# Side-chain swaps in a minibinder against a phenylacetic acid degradation protein

A phenylalanine on a loop is the landmark of this site on the phenylacetic acid degradation protein from Actinomycetes. Proline, leucine and aspartate side chains lie in the loops around it.

Target sequence: MTSIDTHANEPATHTNGAGTRADATVASRVNELTTVFERGLQENLGVGASLGIRLETAGDGYTQYYLDPNPATINAMFTVHGGVIATLMDTAMGSAVFTKLGDGVAYTTLELKVNFIRSVTLDGSRLTCEANAIHVGRRTATAEGRIVDGNGKLIAHGSTTILVLNPEQ

Starting minibinder, 79 residues: DLEERLINKLVEDIVKGKAEKSAEEMAKYVASMSEEEKRKLKRKIMKAFIDLVKAKGFSSEQNFKNIANLREAMKLIFN

All structures and binding effects described here are computed, not measured.

The binder's third helix faces that phenylalanine, target Phe78, along with the target loop carrying Leu122 and Asp123. Its fourth helix meets the target stretch from Pro71 to Phe78. Every swap is in the binder, and each mutant is made from and compared with the running best, initially the starting design.

1. Problem: In helix 3, Lys47 rests against target Asp123, while Ile50 touches target Phe78, Leu122 and Asp123. What do Lys47→Arg and Ile50→His do together? Solution: The mutant scores below the starting design and is set aside. Arg47 forms a salt bridge with Asp123, while His50 keeps Phe78 but trades Leu122 and Asp123 for target Thr121. Poorer nonpolar packing at position 50 may outweigh the new charge pair.

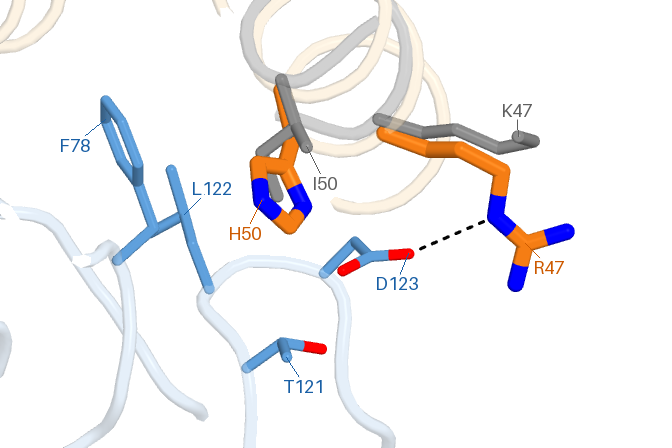
Ile50→His and Lys47→Arg are shown with old side chains in gray, new ones in orange, and target Phe78, Thr121, Leu122 and Asp123 in blue. The close-ups each come from a single predicted structure, whose polar contacts are dashed; the description keeps to bonds found in a majority of the models.

2. Problem: In helix 4, Phe64 contacts target Ala76, and Arg71 contacts target Pro71 and Ala72. How does the design fare with Phe64→Met and Arg71→Ala? Solution: It is superior by the score and becomes the running best. Met64 still meets Ala76, and Ala71 keeps only Pro71. Less bulky side chains may sit more easily against these small nonpolar target residues, though neither swap can be credited alone.

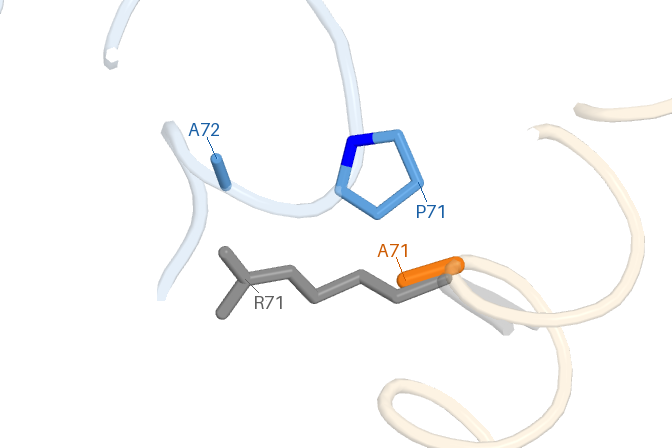
Arg71→Ala is shown beside target Pro71 and Ala72.

3. Problem: Lys47 lies against target Asp123, and Leu70 of helix 4 against target Pro71. What follows from Lys47→His with Leu70→Asp? Solution: The calculation strongly disfavors the pair, and both swaps are dropped. No reliable binding arrangement is predicted. Burying a carboxylate against proline is probably costly, but the lost positive charge near Asp123 could also contribute.

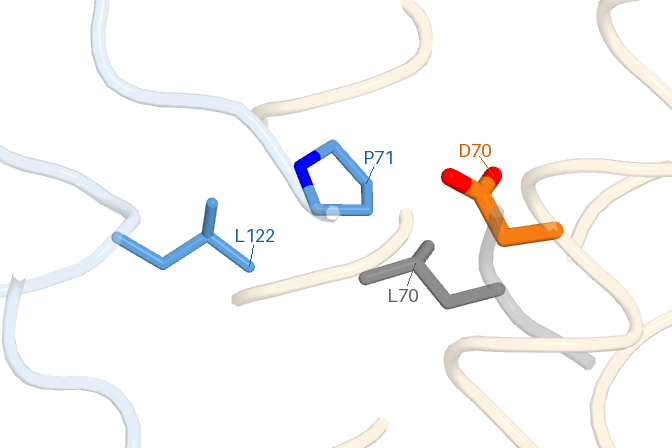
Leu70→Asp appears with target Pro71 and Leu122.

4. Problem: Ile50 spans target Phe78, Leu122 and Asp123. What is the effect of Ile50→Asn alone? Solution: This mutant scores far below the running best and cannot be placed on the target with confidence. Asparagine is close to isoleucine in size but polar, which suggests that the space beside Phe78 calls for a hydrocarbon side chain.

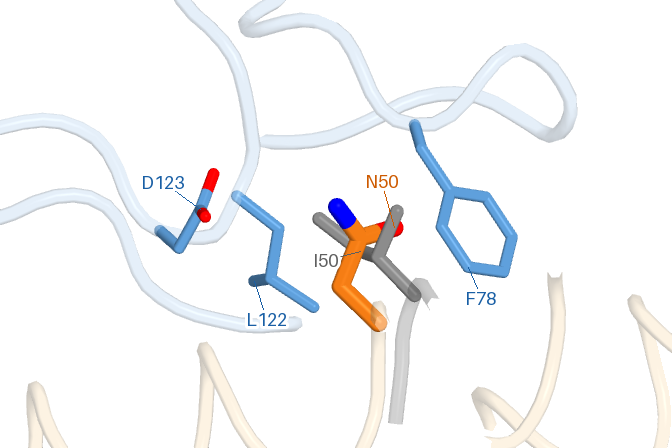
Ile50→Asn is drawn among target Phe78, Leu122 and Asp123.

5. Problem: Arg39 of helix 3 touches target Asp68 and Arg126, sitting close to the latter's like charge. How does Arg39→Tyr compare? Solution: The two designs score about level, so Arg39 stays. Tyr39 keeps Asp68 and hydrogen-bonds to the Arg126 backbone. Binder Arg43 exchanges its backbone partner, target Asp123, for target Pro69 and Leu122 and leaves target Ser125, while binder Met46 reaches target Pro71. Any relief of repulsion may be offset by losing a positive charge near Asp68.

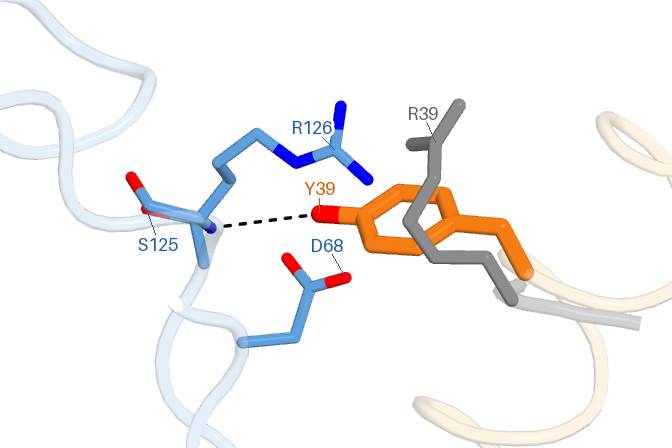
Arg39→Tyr is shown near target Asp68, Ser125 and Arg126.

6. Problem: Leu70 leans on target Pro71. Where does Leu70→Val rank? Solution: It is inferior by the score, and leucine is retained. Val70 still touches Pro71, binder Met46 now touches it too, and binder Arg43 reaches target Gly124. These contacts do not explain the decline, though valine's shorter reach and weaker preference for helices might.

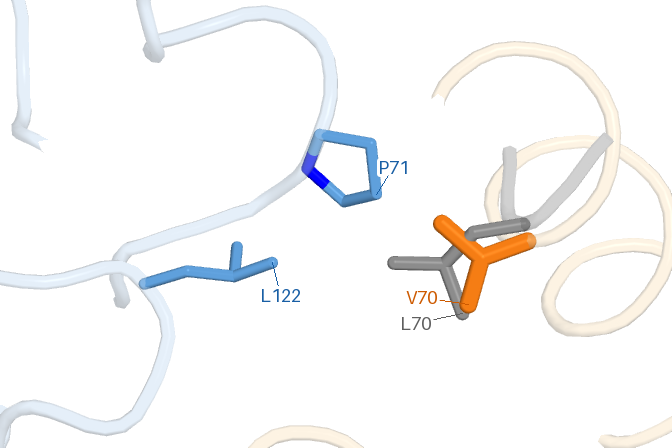
Leu70→Val appears beside target Pro71 and Leu122.

7. Problem: In helix 3, Phe49 contacts target Phe78 and Leu122, and Val53 also meets Phe78. What happens with Phe49→His and Val53→Met? Solution: The combination is computed to be highly unfavorable and is discarded. Its position on the target is uncertain. A more polar ring at 49 could weaken the packing around Phe78, or a longer chain at 53 could crowd it.

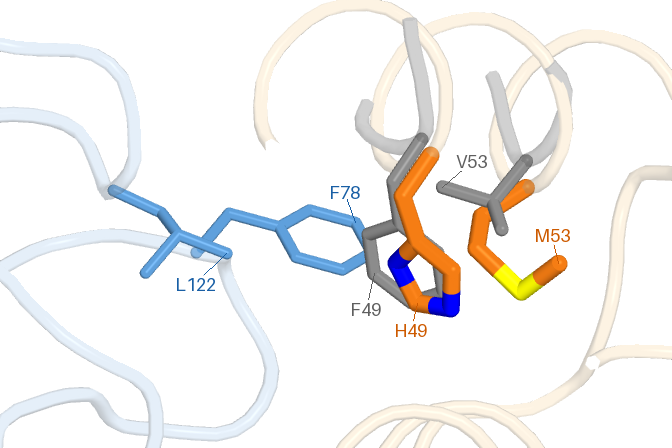
Phe49→His and Val53→Met are drawn with target Phe78 and Leu122.

8. Problem: Val53 has target Phe78 as its partner. What does Val53→Ser do? Solution: The mutant scores above the running best and replaces it. Ser53 still touches Phe78. Elsewhere in the binder, Asn63 gains a hydrogen bond to the backbone of target Ala76, Ile67 reaches target Pro71 and Arg43 reaches target Gly124, while Phe49 leaves target Leu122. The smaller side chain plausibly lets the helices settle differently against the loops.

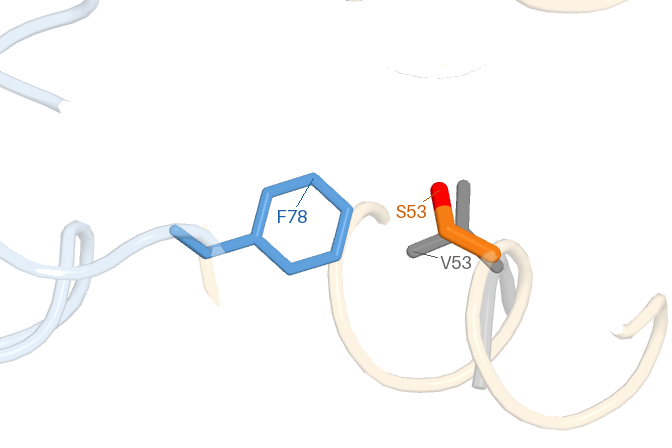
Val53→Ser is shown next to target Phe78.

9. Problem: In helix 4, Ile67 sits among target Pro71, Ile74 and Phe78, and Ala71 touches Pro71. How do Ile67→Tyr and Ala71→Tyr fare? Solution: They are far inferior by the score, and neither is kept. The calculation finds no dependable docked structure. Two large rings a helical turn apart may overfill the space, although either alone could be responsible.

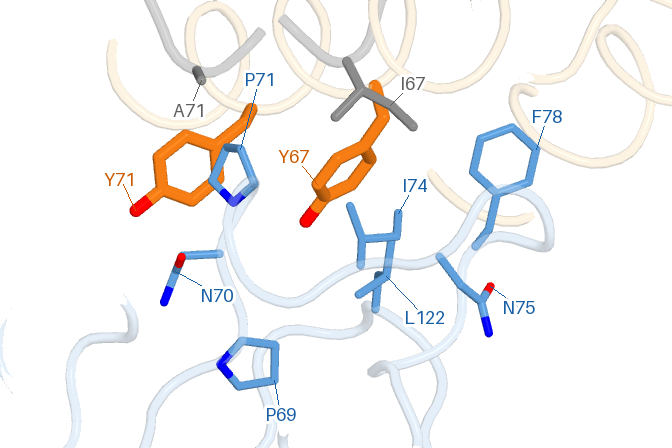
Ile67→Tyr and Ala71→Tyr appear with target residues including Pro71, Ile74 and Phe78.

10. Problem: Arg43 of helix 3 hydrogen-bonds to the backbone of target Asp123 and touches target Gly124 and Ser125. Ile50 contacts target Phe78, Leu122 and Asp123. What comes of Arg43→Tyr with Ile50→Lys? Solution: The mutant is strongly disfavored by the calculation, so the running best stands. Tyr43 keeps the hydrogen bond but loses Ser125, and Lys50 forms a salt bridge with Asp123. Binder Met46 and Lys47 both leave Asp123, with Met46 gaining target Asn70 and Pro71. The bridge may not repay the cost of a charge beside Phe78 and Leu122, but the tyrosine's share is unknown.

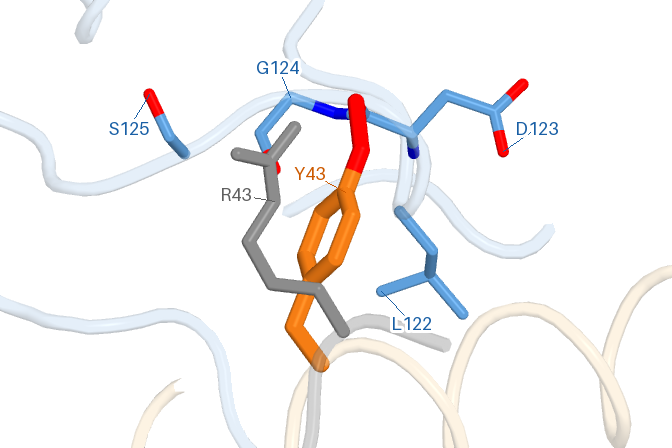
Arg43→Tyr is drawn beside target Leu122, Asp123, Gly124 and Ser125.

11. Problem: Lys47 touches target Asp123. What does Lys47→Arg do by itself? Solution: The score is essentially unchanged, and lysine stays. Arg47 makes a salt bridge with Asp123, perhaps adding little to the attraction lysine already supplies. This points to Ile50→His as the likely liability in mutant 1, although the surrounding design has since changed.

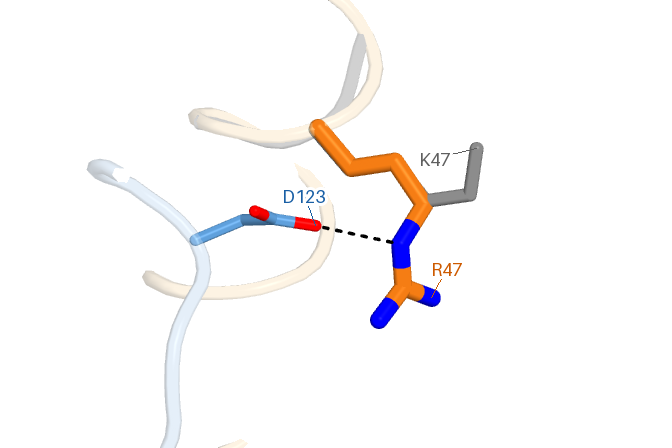
Lys47→Arg is shown with target Asp123.

12. Problem: Leu70 remains against target Pro71. How does Leu70→Trp compare? Solution: It scores far below the running best and is not adopted. No trustworthy model of the complex emerges. The broad, rigid indole is probably too large for a space that leucine fits.

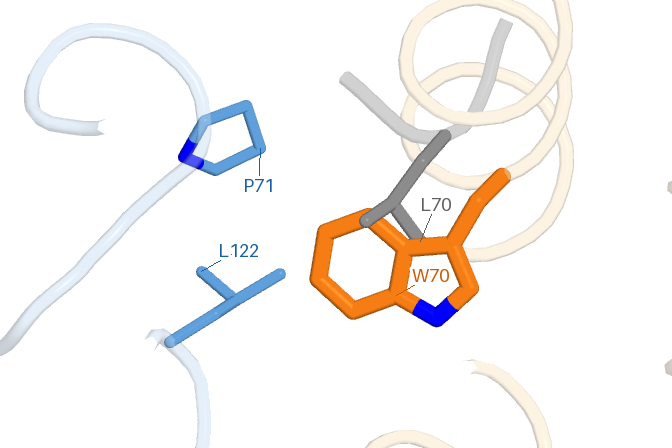
Leu70→Trp is drawn near target Pro71 and Leu122.

13. Problem: Ile67 contacts target Pro71, Ile74 and Phe78, with Ala71 also on Pro71. What is the result of Ile67→Val plus Ala71→Leu? Solution: The pair is computed to be very unfavorable and is dropped. Both new side chains keep the same partners, so the contacts offer no explanation. Valine may fill its space less completely, or leucine may hold the helix away from the loop.

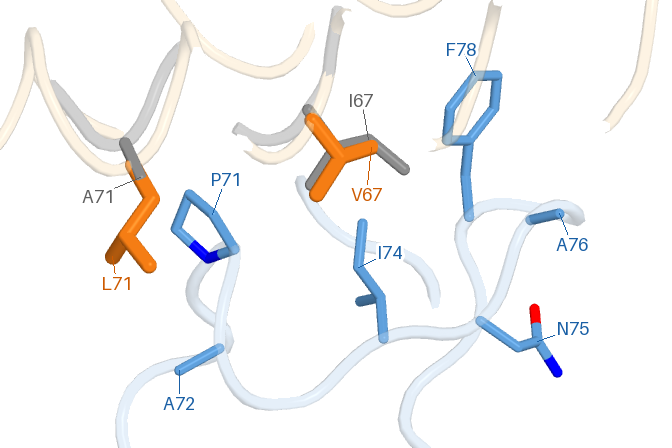
Ile67→Val and Ala71→Leu appear among target residues including Pro71, Ala72, Ile74 and Phe78.

14. Problem: Lys47 lies beside target Asp123. Where does Lys47→Tyr rank? Solution: The calculation disfavors it, leaving the running best in place. Tyr47 still touches Asp123 but is uncharged. Since arginine scores level with lysine, a positive charge seems to matter here more than contact alone.

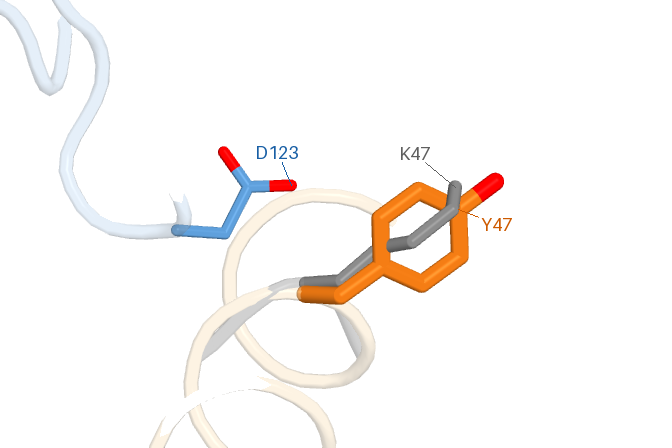
Lys47→Tyr is shown next to target Asp123.

15. Problem: Met46 of helix 3 rests on target Leu122 and Asp123. What does Met46→Tyr bring? Solution: This mutant is favored by the calculation and becomes the running best. Tyr46 keeps those partners and adds target Asn70 and Pro71, while binder Ile50 gives up Leu122. The ring appears to bridge the two target loops, offering a flat face of the kind that often suits proline.

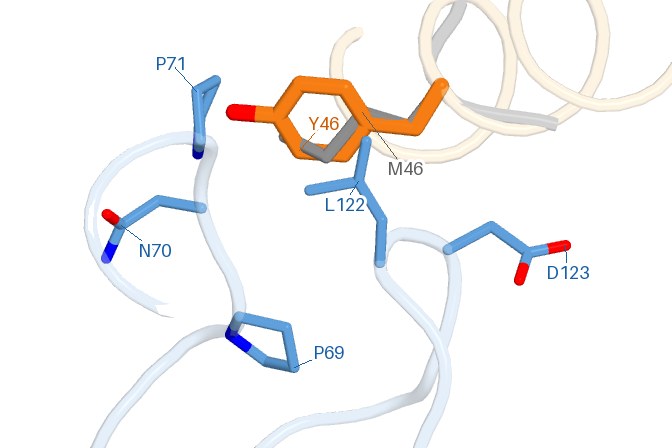
Met46→Tyr is drawn with target Pro69, Asn70, Pro71, Leu122 and Asp123.

16. Problem: Arg39 touches target Asp68 and Arg126, and Tyr46 touches target Asn70, Pro71, Leu122 and Asp123. How do Arg39→Lys and Tyr46→Arg fare together? Solution: By the score they are far inferior, and neither is carried forward. The binder's placement is unresolved. Because position 39 tolerates tyrosine, suspicion falls on exchanging the ring at 46 for a flexible, charged chain, though that swap is not tested alone.

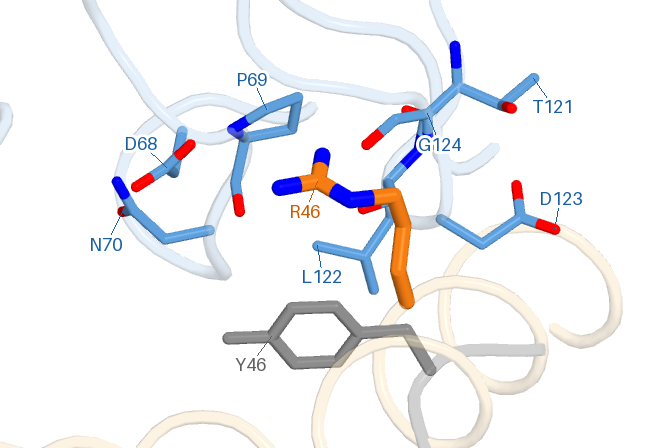
Tyr46→Arg is laid onto the earlier design's pose, near target residues including Asp68, Asn70, Leu122 and Asp123.

17. Problem: Phe49 and Ile50 both contact target Phe78, and Ile50 also meets target Asp123. What follows from Phe49→Asn with Ile50→Arg? Solution: The mutant scores far below the running best and is set aside, with no convincing bound structure. Arginine could in principle pair with Asp123, but the swaps together probably strip Phe78 of much of its nonpolar cover.

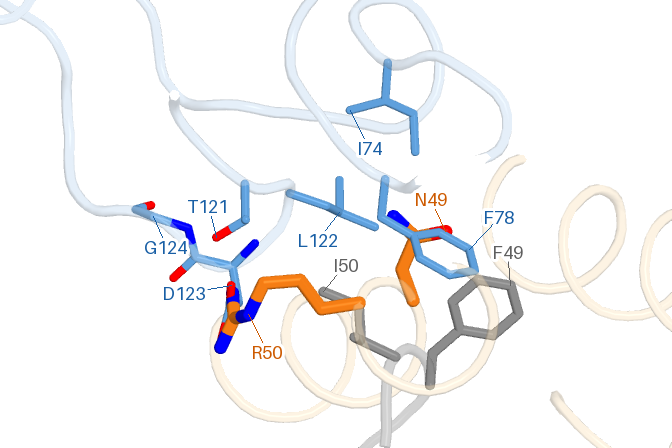
Phe49→Asn and Ile50→Arg are laid onto the earlier design's pose, with target residues including Phe78, Leu122 and Asp123.

18. Problem: Ser60 of helix 4 lies just within reach of target Ala76. What does Ser60→Thr do? Solution: The calculation has no clear preference, so serine remains. Thr60 likewise only grazes Ala76, and its extra methyl group presumably finds little to engage at the rim of the interface.

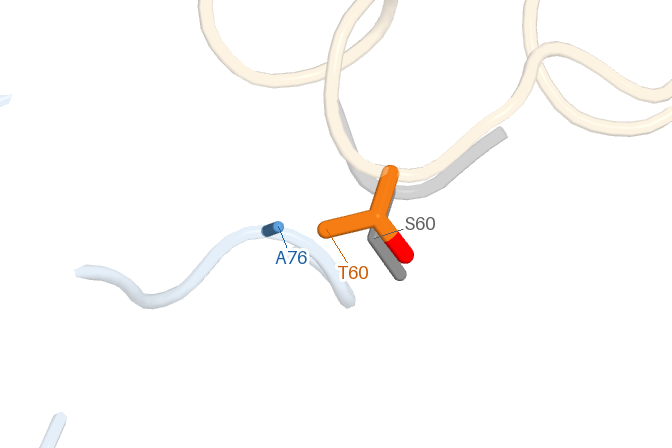
Ser60→Thr is shown near target Ala76.

The best design overall is mutant 15, which carries Met46→Tyr, Val53→Ser, Phe64→Met and Arg71→Ala. It scores far above the starting design, and its interface is predicted with confidence.

Final sequence: DLEERLINKLVEDIVKGKAEKSAEEMAKYVASMSEEEKRKLKRKIYKAFIDLSKAKGFSSEQNMKNIANLAEAMKLIFN

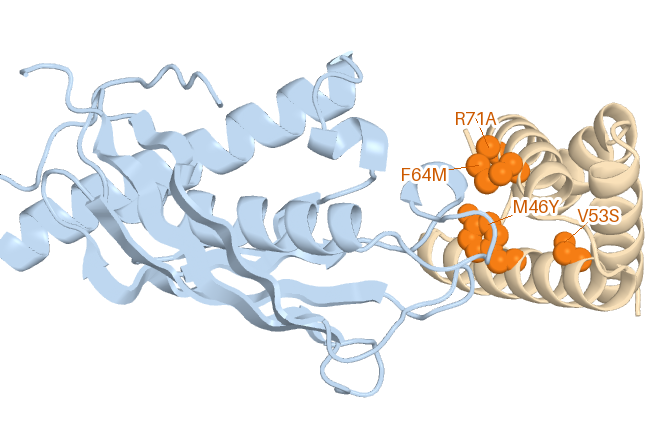
The whole final complex is shown with the target in pale blue, the binder in pale orange, and side chains that differ from the start as orange spheres.

Against this target, the predictions favor a closely fitted nonpolar core. Binder Phe49, Ile50 and Ile67 gather around target Phe78, binder Leu70 meets target Pro71, and a tyrosine at binder position 46 links that proline's loop to target Leu122 and Asp123. Beside this core they favor a small serine at 53 and, tested only as a pair, methionine at 64 with alanine at 71.

Among polar contacts, the predictions favor lysine or arginine at binder position 47, next to target Asp123. The best model also has binder Arg43 hydrogen-bonded to the target backbone at Asp123 and Gly124, and binder Asn63 to that of Ala76, though neither contribution is tested alone. Binder positions 39 and 60 appear more forgiving.

The clearest things to avoid for predicted binding are a polar residue at 50, a smaller or much larger replacement for leucine at 70, and loss of the positive charge at 47. Paired swaps add less certain warnings against polarity at 49, charge at 46, 50 or 70, resizing 67, and bulk at 71. A new salt bridge to target Asp123 brings no predicted gain in any mutant that forms one, so the calculations favor keeping the nonpolar packing intact.